Designing an antibody against ribosomal protein uL22

Our target is uL22, a protein of the large subunit of the bacterial ribosome. The site spans helices and loops, where nonpolar side chains lie among charged ones.

Here is the target: MDVSAQLRFLRHGPRKVRLLADMVRGLDVQKAVSVLLFDPHHPARALKKLIESAAANARHNFQLDAANLYVKQIRVDGGPVLKRMFPRAMGRGAPIRRRTSHITVILGERVARSGKKEEKEKSKQ

And here is our starting antibody Fv: VH: QVQLVQSGAEVKKPGASVKVSCKAFGYTRGPNLIHWVRQAPGQGLEWVGWIGILSDFTRYAQKFQGRVTMTRDTSISTAYMELSRLRSDDTAVYYCARTKYTATDKFIAYWGQGTMVTVSS VL: DIQMTQSPSSVSASVGDRVTIACQASQSVSKYVNWYQQRPGKAPQLLIYKASNLQSGVPSRFSGSGSGTDFTLTINSLQPEDFATYYCQQDLFLPYTFGGGTKLEIK

This is the structural model for those sequences.
């Protein structure tokens, strides 16, 4: 079962955001959130919140255990470029370009690998 | 094959600073984090922090916040750790270490040879 | 910070013995414990990651298990090259923390 969430129009360029996405791709959700925690970079906080939102959706909508969720896919697309005029003397402004990003996160459930079984608890007691 | 080579041993006085280098060789897939871990003589291992080589993303253990600075030079594949206001209890071997990625996790897997830093007198 | 408590601090054993080293976290670290071997004067080397996964090139006589707060490293049929110090380490929460070490000595 895959659960997705998306953040659109993040006011950061896709190059830096992709570097952060690469840091967490494939990790269990709990570890991905821990890696992004206390990051001084604003895109790290946004990505952390997005992953947490997807995990909350998985628990709320599908009763999935967050301990079994992992970052199956994360995609960073370029969004619209925002233009701003920077004021200058004599009324002539200089253009400023602000890149935006769209982030799509897909969480999946861990499935035991074929031939490798987690040892069952010896006893429920 | 991944290999990490560190700069040589250093002797410093209290209050000084030390900067240790770690040059990385070998290809590995995914983001590359360089960790710094120290070991005082006869004692265990202590994580200092990490730096991302491409992203320059850093994290420091709270204990070292304000005294440690990690930098890198991507053109020579080298990470640096600088520790300031040295005290005698900073005497330790300082290791750099590199992450390995699997489908499900990342973890410290590759270690440099260590750099002895002695703070005395 | 999460404390990782190893026991015993040292163990004396003979070649061929089975040795078990325990590691306890001060709070749950899920399955995020790694094990390292350190020979005198050398850097640590990874043996086990994520509680039970054997690093490439590590002999099958090493195994790991555990989840939550309690973890073990087991060496089945001890070899002369296994006499070293062993460290557990959690890598779920920052700062990453290591156990105090277990020195394995020849009897």

Every structure and outcome here is computed, and none has been tested experimentally. Antibody residues carry HC or LC, for heavy or light chain, and unlabeled residues are the target's. Numbering is sequential along each chain. A script picks the swaps, and each candidate is compared with the baseline, the best design so far.

We begin with HC Arg59Ile in CDR-H2, where the arginine lies against Leu37 and Phe38 and hydrogen-bonds to the Leu37 backbone. The prediction is a large regression from the baseline. No reliable pose emerges, but an isoleucine side chain cannot make that hydrogen bond, which may matter.

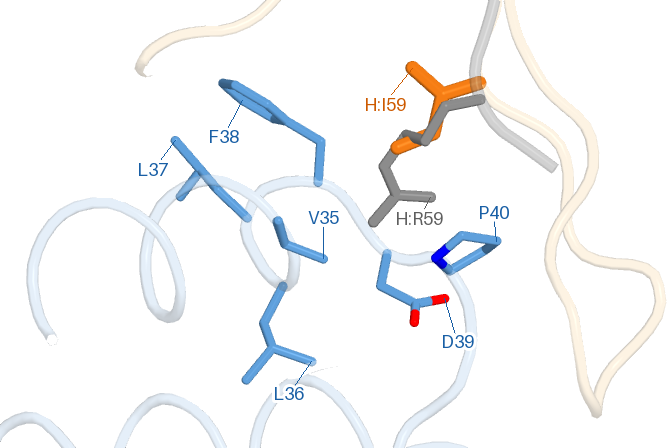
HC Arg59Ile is overlaid on the baseline pose near Leu37 and Phe38, with the old side chain gray, the new one orange and target residues blue. The close-ups each come from a single predicted structure, whose polar contacts are dashed; some don't hold up in repeat predictions, and the text doesn't count them.

Next comes HC Phe57Leu + HC Ala103Tyr. The phenylalanine, in CDR-H2, grazes Met23, and the alanine, in CDR-H3, grazes Gly26. The pair is expected to leave the antibody binding less tightly. Its placement is uncertain, and we cannot blame either swap alone.

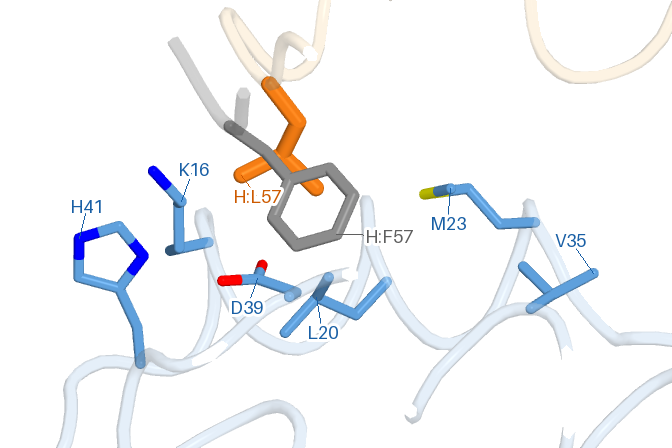
HC Phe57Leu is shown with Lys16, Leu20 and Met23.

In HC Ser55Gln + HC Thr104Ile, the CDR-H2 serine starts out against Leu19 and the CDR-H3 threonine against Arg110. The computed consequence for complex formation is a loss. Without a dependable pose, the contacts offer no explanation.

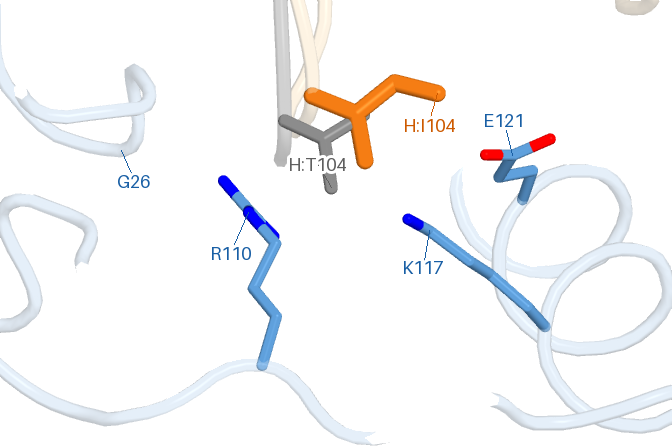
HC Thr104Ile is shown with Gly26 and Arg110.

HC Ser55Asp changes only that serine beside Leu19. Grafting it onto the baseline loosens the predicted grip. The geometry is again unresolved, though both replacements tried here are larger than serine, so space may be limited.

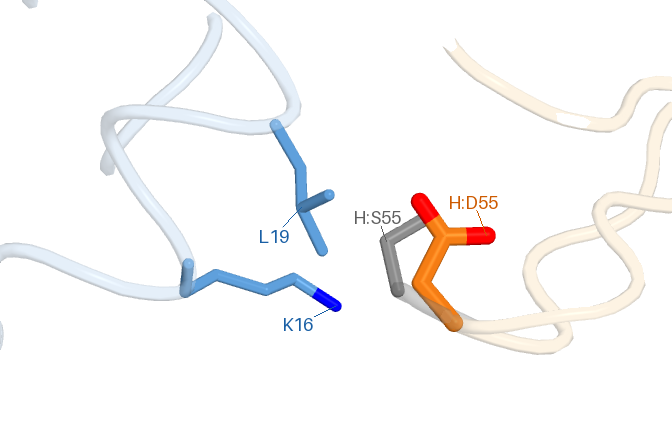
HC Ser55Asp is shown with Lys16 and Leu19.

Consider LC Tyr32Arg + LC Phe93Arg. The CDR-L1 tyrosine hydrogen-bonds to Asp28 and rests against it and Lys31, while the CDR-L3 phenylalanine skims Gln30 and Ser34. Modeled binding worsens greatly. No clear pose forms, and the two effects cannot be separated.

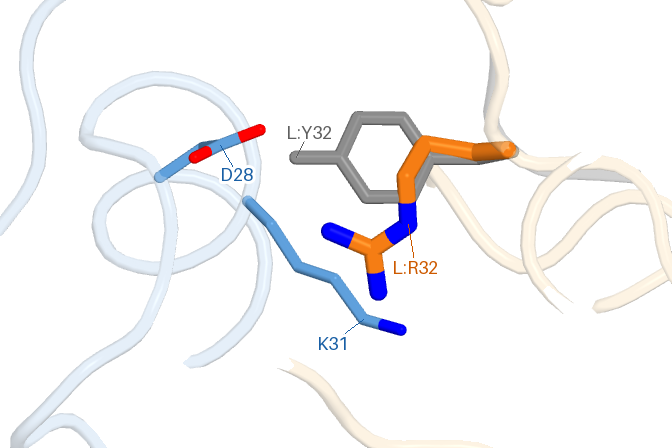
LC Tyr32Arg is overlaid on the baseline pose beside Asp28 and Lys31.

LC Tyr32Lys replaces just that tyrosine at Asp28 and Lys31. We get a large predicted regression, with no trustworthy pose. A positive charge might seem to suit Asp28, but LC Lys31 and LC Lys50 already pair with it. Another probably crowds like charges together while sacrificing the ring's packing.

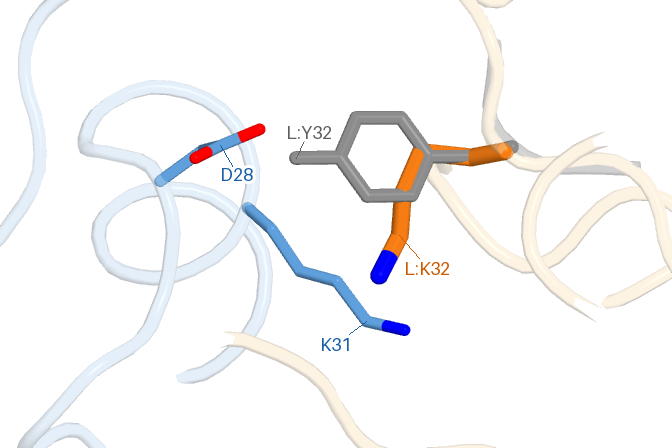
LC Tyr32Lys is overlaid on the baseline pose beside Asp28 and Lys31.

HC Leu54Glu replaces a CDR-H2 leucine that only brushes Leu19. It is expected to leave the antibody binding more tightly, and this becomes the baseline. The glutamate has no consistent partner in this model, so direct contacts do not explain the gain.

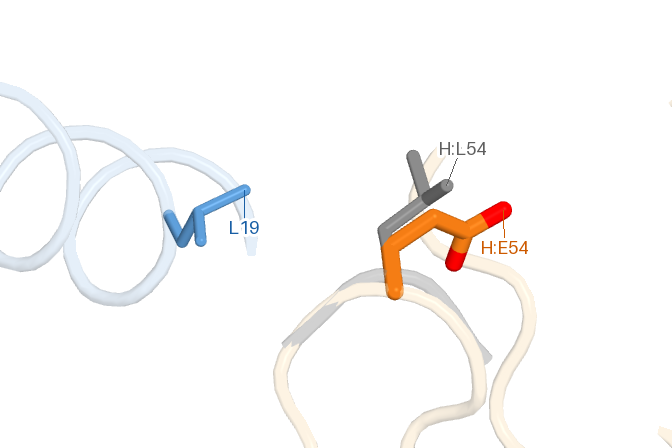
HC Leu54Glu is shown with Leu19.

With LC Leu92Met we are in CDR-L3, where the leucine sits against Gln30 and Lys31 and its backbone hydrogen-bonds to Ser34. The computed result is a heavy loss for complex formation. The pose is uncertain, but perhaps branched leucine holds this loop in a way flexible methionine cannot.

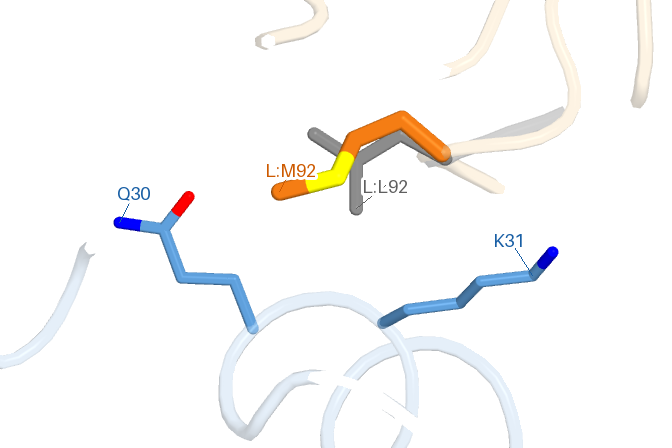
LC Leu92Met is shown with Gln30 and Lys31.

HC Gly52Leu adds a side chain in CDR-H2, where the glycine makes no lasting contact. Adding it greatly improves the predicted grip, and we carry it forward. The leucine settles against Met23 and the antibody shifts. HC Pro31 reaches Leu19 and HC Leu33 reaches Phe38, while some contacts, including HC Ser55 with Leu19, disappear. Most likely, leucine fills a gap and buries nonpolar surface.

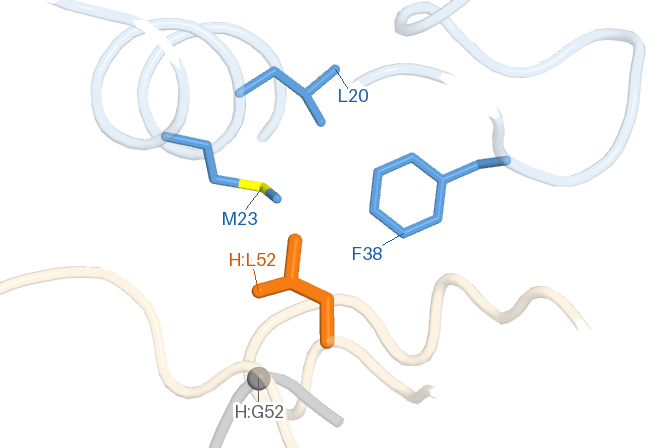
HC Gly52Leu is shown with Leu20, Met23 and Phe38.

Now take HC Arg29Phe + HC Ala103Tyr. The CDR-H1 arginine just reaches Gln125, and the alanine lightly touches Arg25 and Gly26. Modeled binding becomes much worse. The phenylalanine finds no steady partner, the tyrosine only grazes Gly26, and in the altered pose HC Pro31 leaves Leu19, Asp22 and Met23. That lost packing may be the cost, though either swap could cause it.

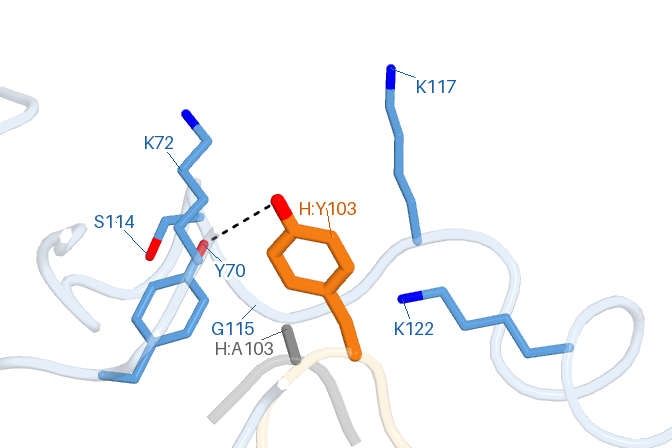
HC Ala103Tyr is shown with Tyr70, Lys72 and Lys117, with the baseline antibody overlaid on the new pose.

HC Trp50Val shrinks a CDR-H2 residue that covers Val35 and Phe38. The prediction is a regression. Valine makes no stable contact, the antibody moves, and HC Leu52 comes off Met23. The broad ring seems to support its neighbors' packing as well as its own.

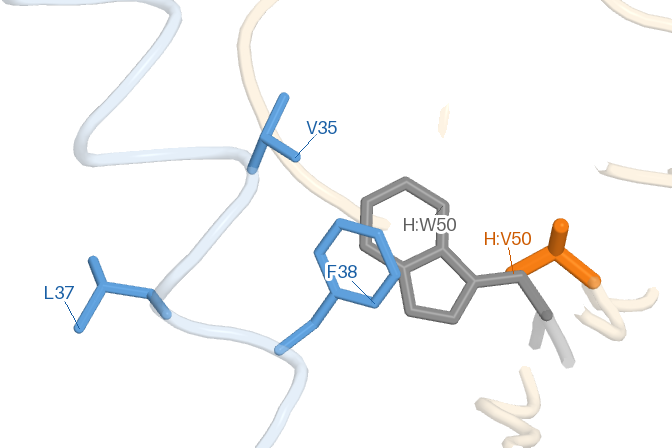
HC Trp50Val is shown with Val35, Leu37 and Phe38.

HC Leu52Asn puts an amide in place of the leucine on Met23. The antibody is expected to bind less tightly. Asparagine only skims Leu19 and Met23, and the pose changes. The two side chains are similar in size, so nonpolar character probably matters here.

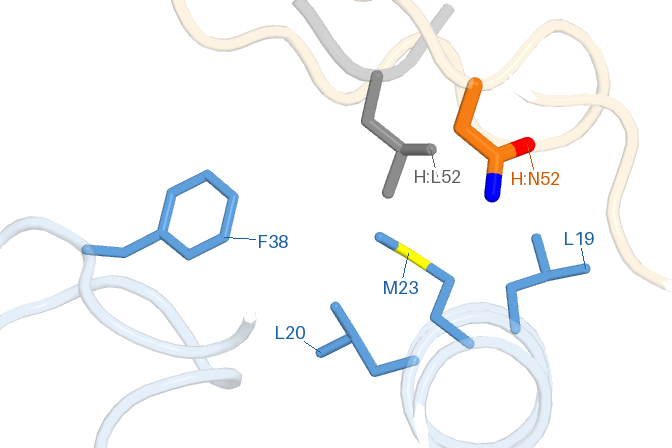
HC Leu52Asn is shown with Leu19, Met23 and Phe38.

We return to HC Arg59Ile, on a baseline where the arginine simply leans on Leu37. The computed consequence is a large loss. Isoleucine has no regular contact, and HC Leu33 parts from Met23 and Phe38 as the antibody shifts. With no hydrogen bond to lose this time, arginine's reach may better explain both results.

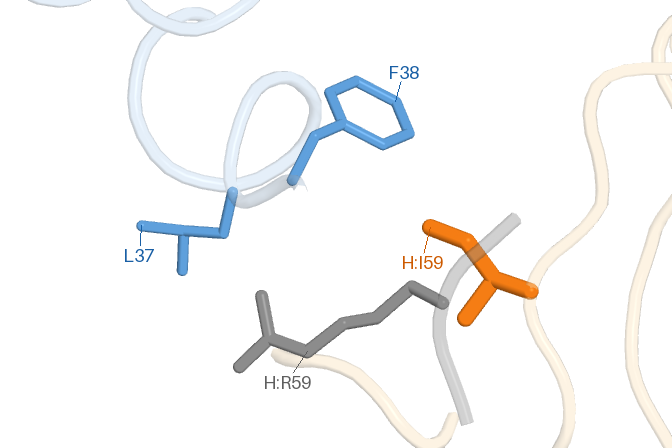
HC Arg59Ile is shown with Leu37 and Phe38.

HC Ala103Gly removes a methyl group from the residue brushing Arg25 and Gly26. This swap sharply loosens the predicted grip. Glycine keeps those faint contacts, but HC Pro31 loses Leu19, HC Leu33 loses Phe38 and HC Trp50 loses Val35. Alanine may help shape the loop, which would also fit the setbacks in both candidates carrying tyrosine here.

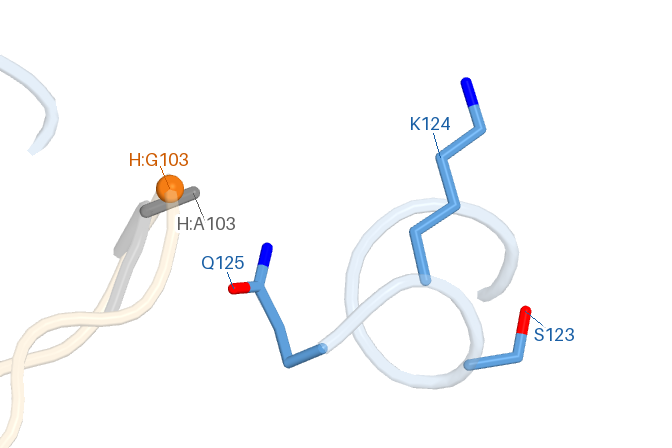
HC Ala103Gly is shown with Ser123, Lys124 and Gln125.

Consider HC Thr104Glu + HC Lys106Ser, both in CDR-H3. The threonine now only skims Gly26 and Leu27, while the lysine lies along Leu27 and Val35. Modeled binding improves, and both swaps join the baseline. Glutamate rests against Arg110 and forms a salt bridge with it, serine lightly touches Leu27, Lys31 and Val35, and HC Leu52 gains Phe38. Better charge matching is a plausible reason, but the credit belongs to the pair.

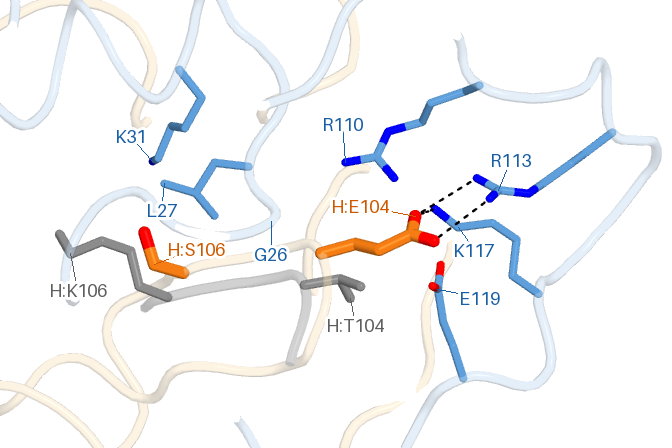
HC Thr104Glu + HC Lys106Ser is shown with Leu27, Lys31 and Arg110.

HC Glu104Trp replaces that partner of Arg110 with a bulky, neutral ring. The prediction is a large regression. The pose moves, and tryptophan makes only glancing contact with Gly26, Leu27 and Asp28. This suggests the salt bridge matters, although bulk could also be responsible.

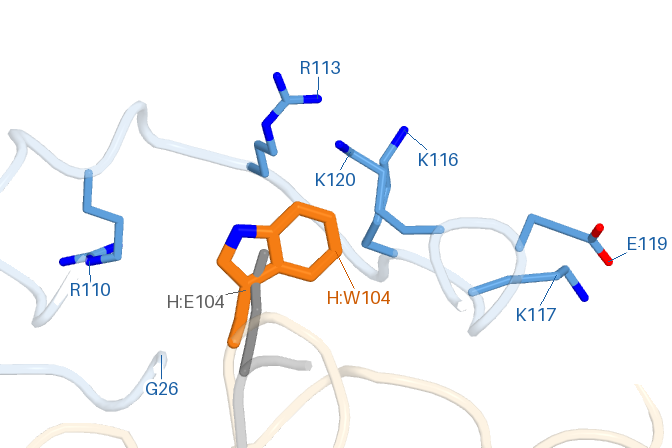
HC Glu104Trp is shown with Gly26, Arg110 and Arg113.

HC Leu52Asn comes up again, with the leucine now contacting both Met23 and Phe38. The antibody is expected to bind less tightly. Asparagine just brushes Leu19 and Met23, and HC Leu33 loses Met23 and Phe38. A new backbone hydrogen bond from HC Ser55 to Lys16 apparently cannot make up for the lost nonpolar packing.

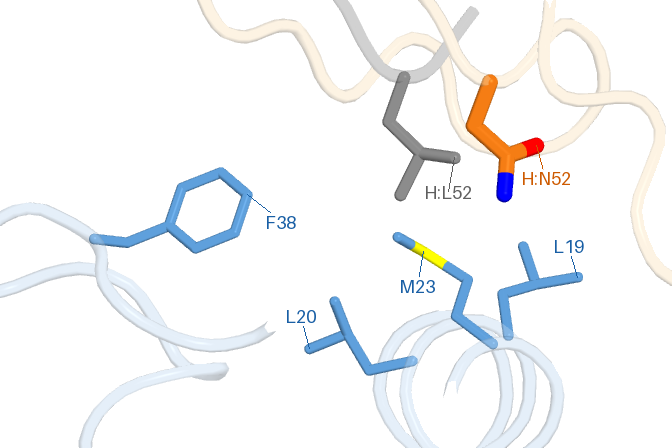
HC Leu52Asn is shown with Leu19, Leu20, Met23 and Phe38.

The best design overall therefore carries HC Gly52Leu + HC Leu54Glu + HC Thr104Glu + HC Lys106Ser. It is predicted to bind far better than the start, and its interface is modeled with confidence.

Here is its sequence: VH: QVQLVQSGAEVKKPGASVKVSCKAFGYTRGPNLIHWVRQAPGQGLEWVGWILIESDFTRYAQKFQGRVTMTRDTSISTAYMELSRLRSDDTAVYYCARTKYTAEDSFIAYWGQGTMVTVSS VL: DIQMTQSPSSVSASVGDRVTIACQASQSVSKYVNWYQQRPGKAPQLLIYKASNLQSGVPSRFSGSGSGTDFTLTINSLQPEDFATYYCQQDLFLPYTFGGGTKLEIK

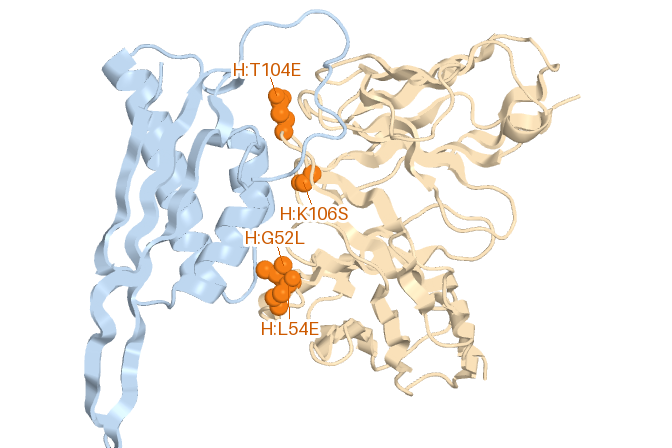
The whole complex has the target in pale blue, the antibody in pale orange and the side chains that differ from the start as orange spheres.

So what does this target want? The predictions favor a nonpolar cluster over Leu19, Met23, Val35 and Phe38, built from HC Pro31, HC Leu33, HC Leu52 and the aromatic rings of HC Trp50 and HC Phe57. Beside it they favor the long HC Arg59, which in the best design lies on Leu37 and Phe38 and pairs with Asp39.

Around that cluster they favor matched polar groups: HC Glu104 at Arg110, LC Asp91 at the target's Lys31, and LC Lys31, LC Lys50 and LC Tyr32 at Asp28. They also prefer glutamate at HC 54, for unclear reasons, along with serine at HC 55, alanine at HC 103 and leucine at LC 92. They argue against shrinking the cluster's side chains or making them polar, putting a positive charge at LC 32, or trading the acid at HC 104 for a large ring.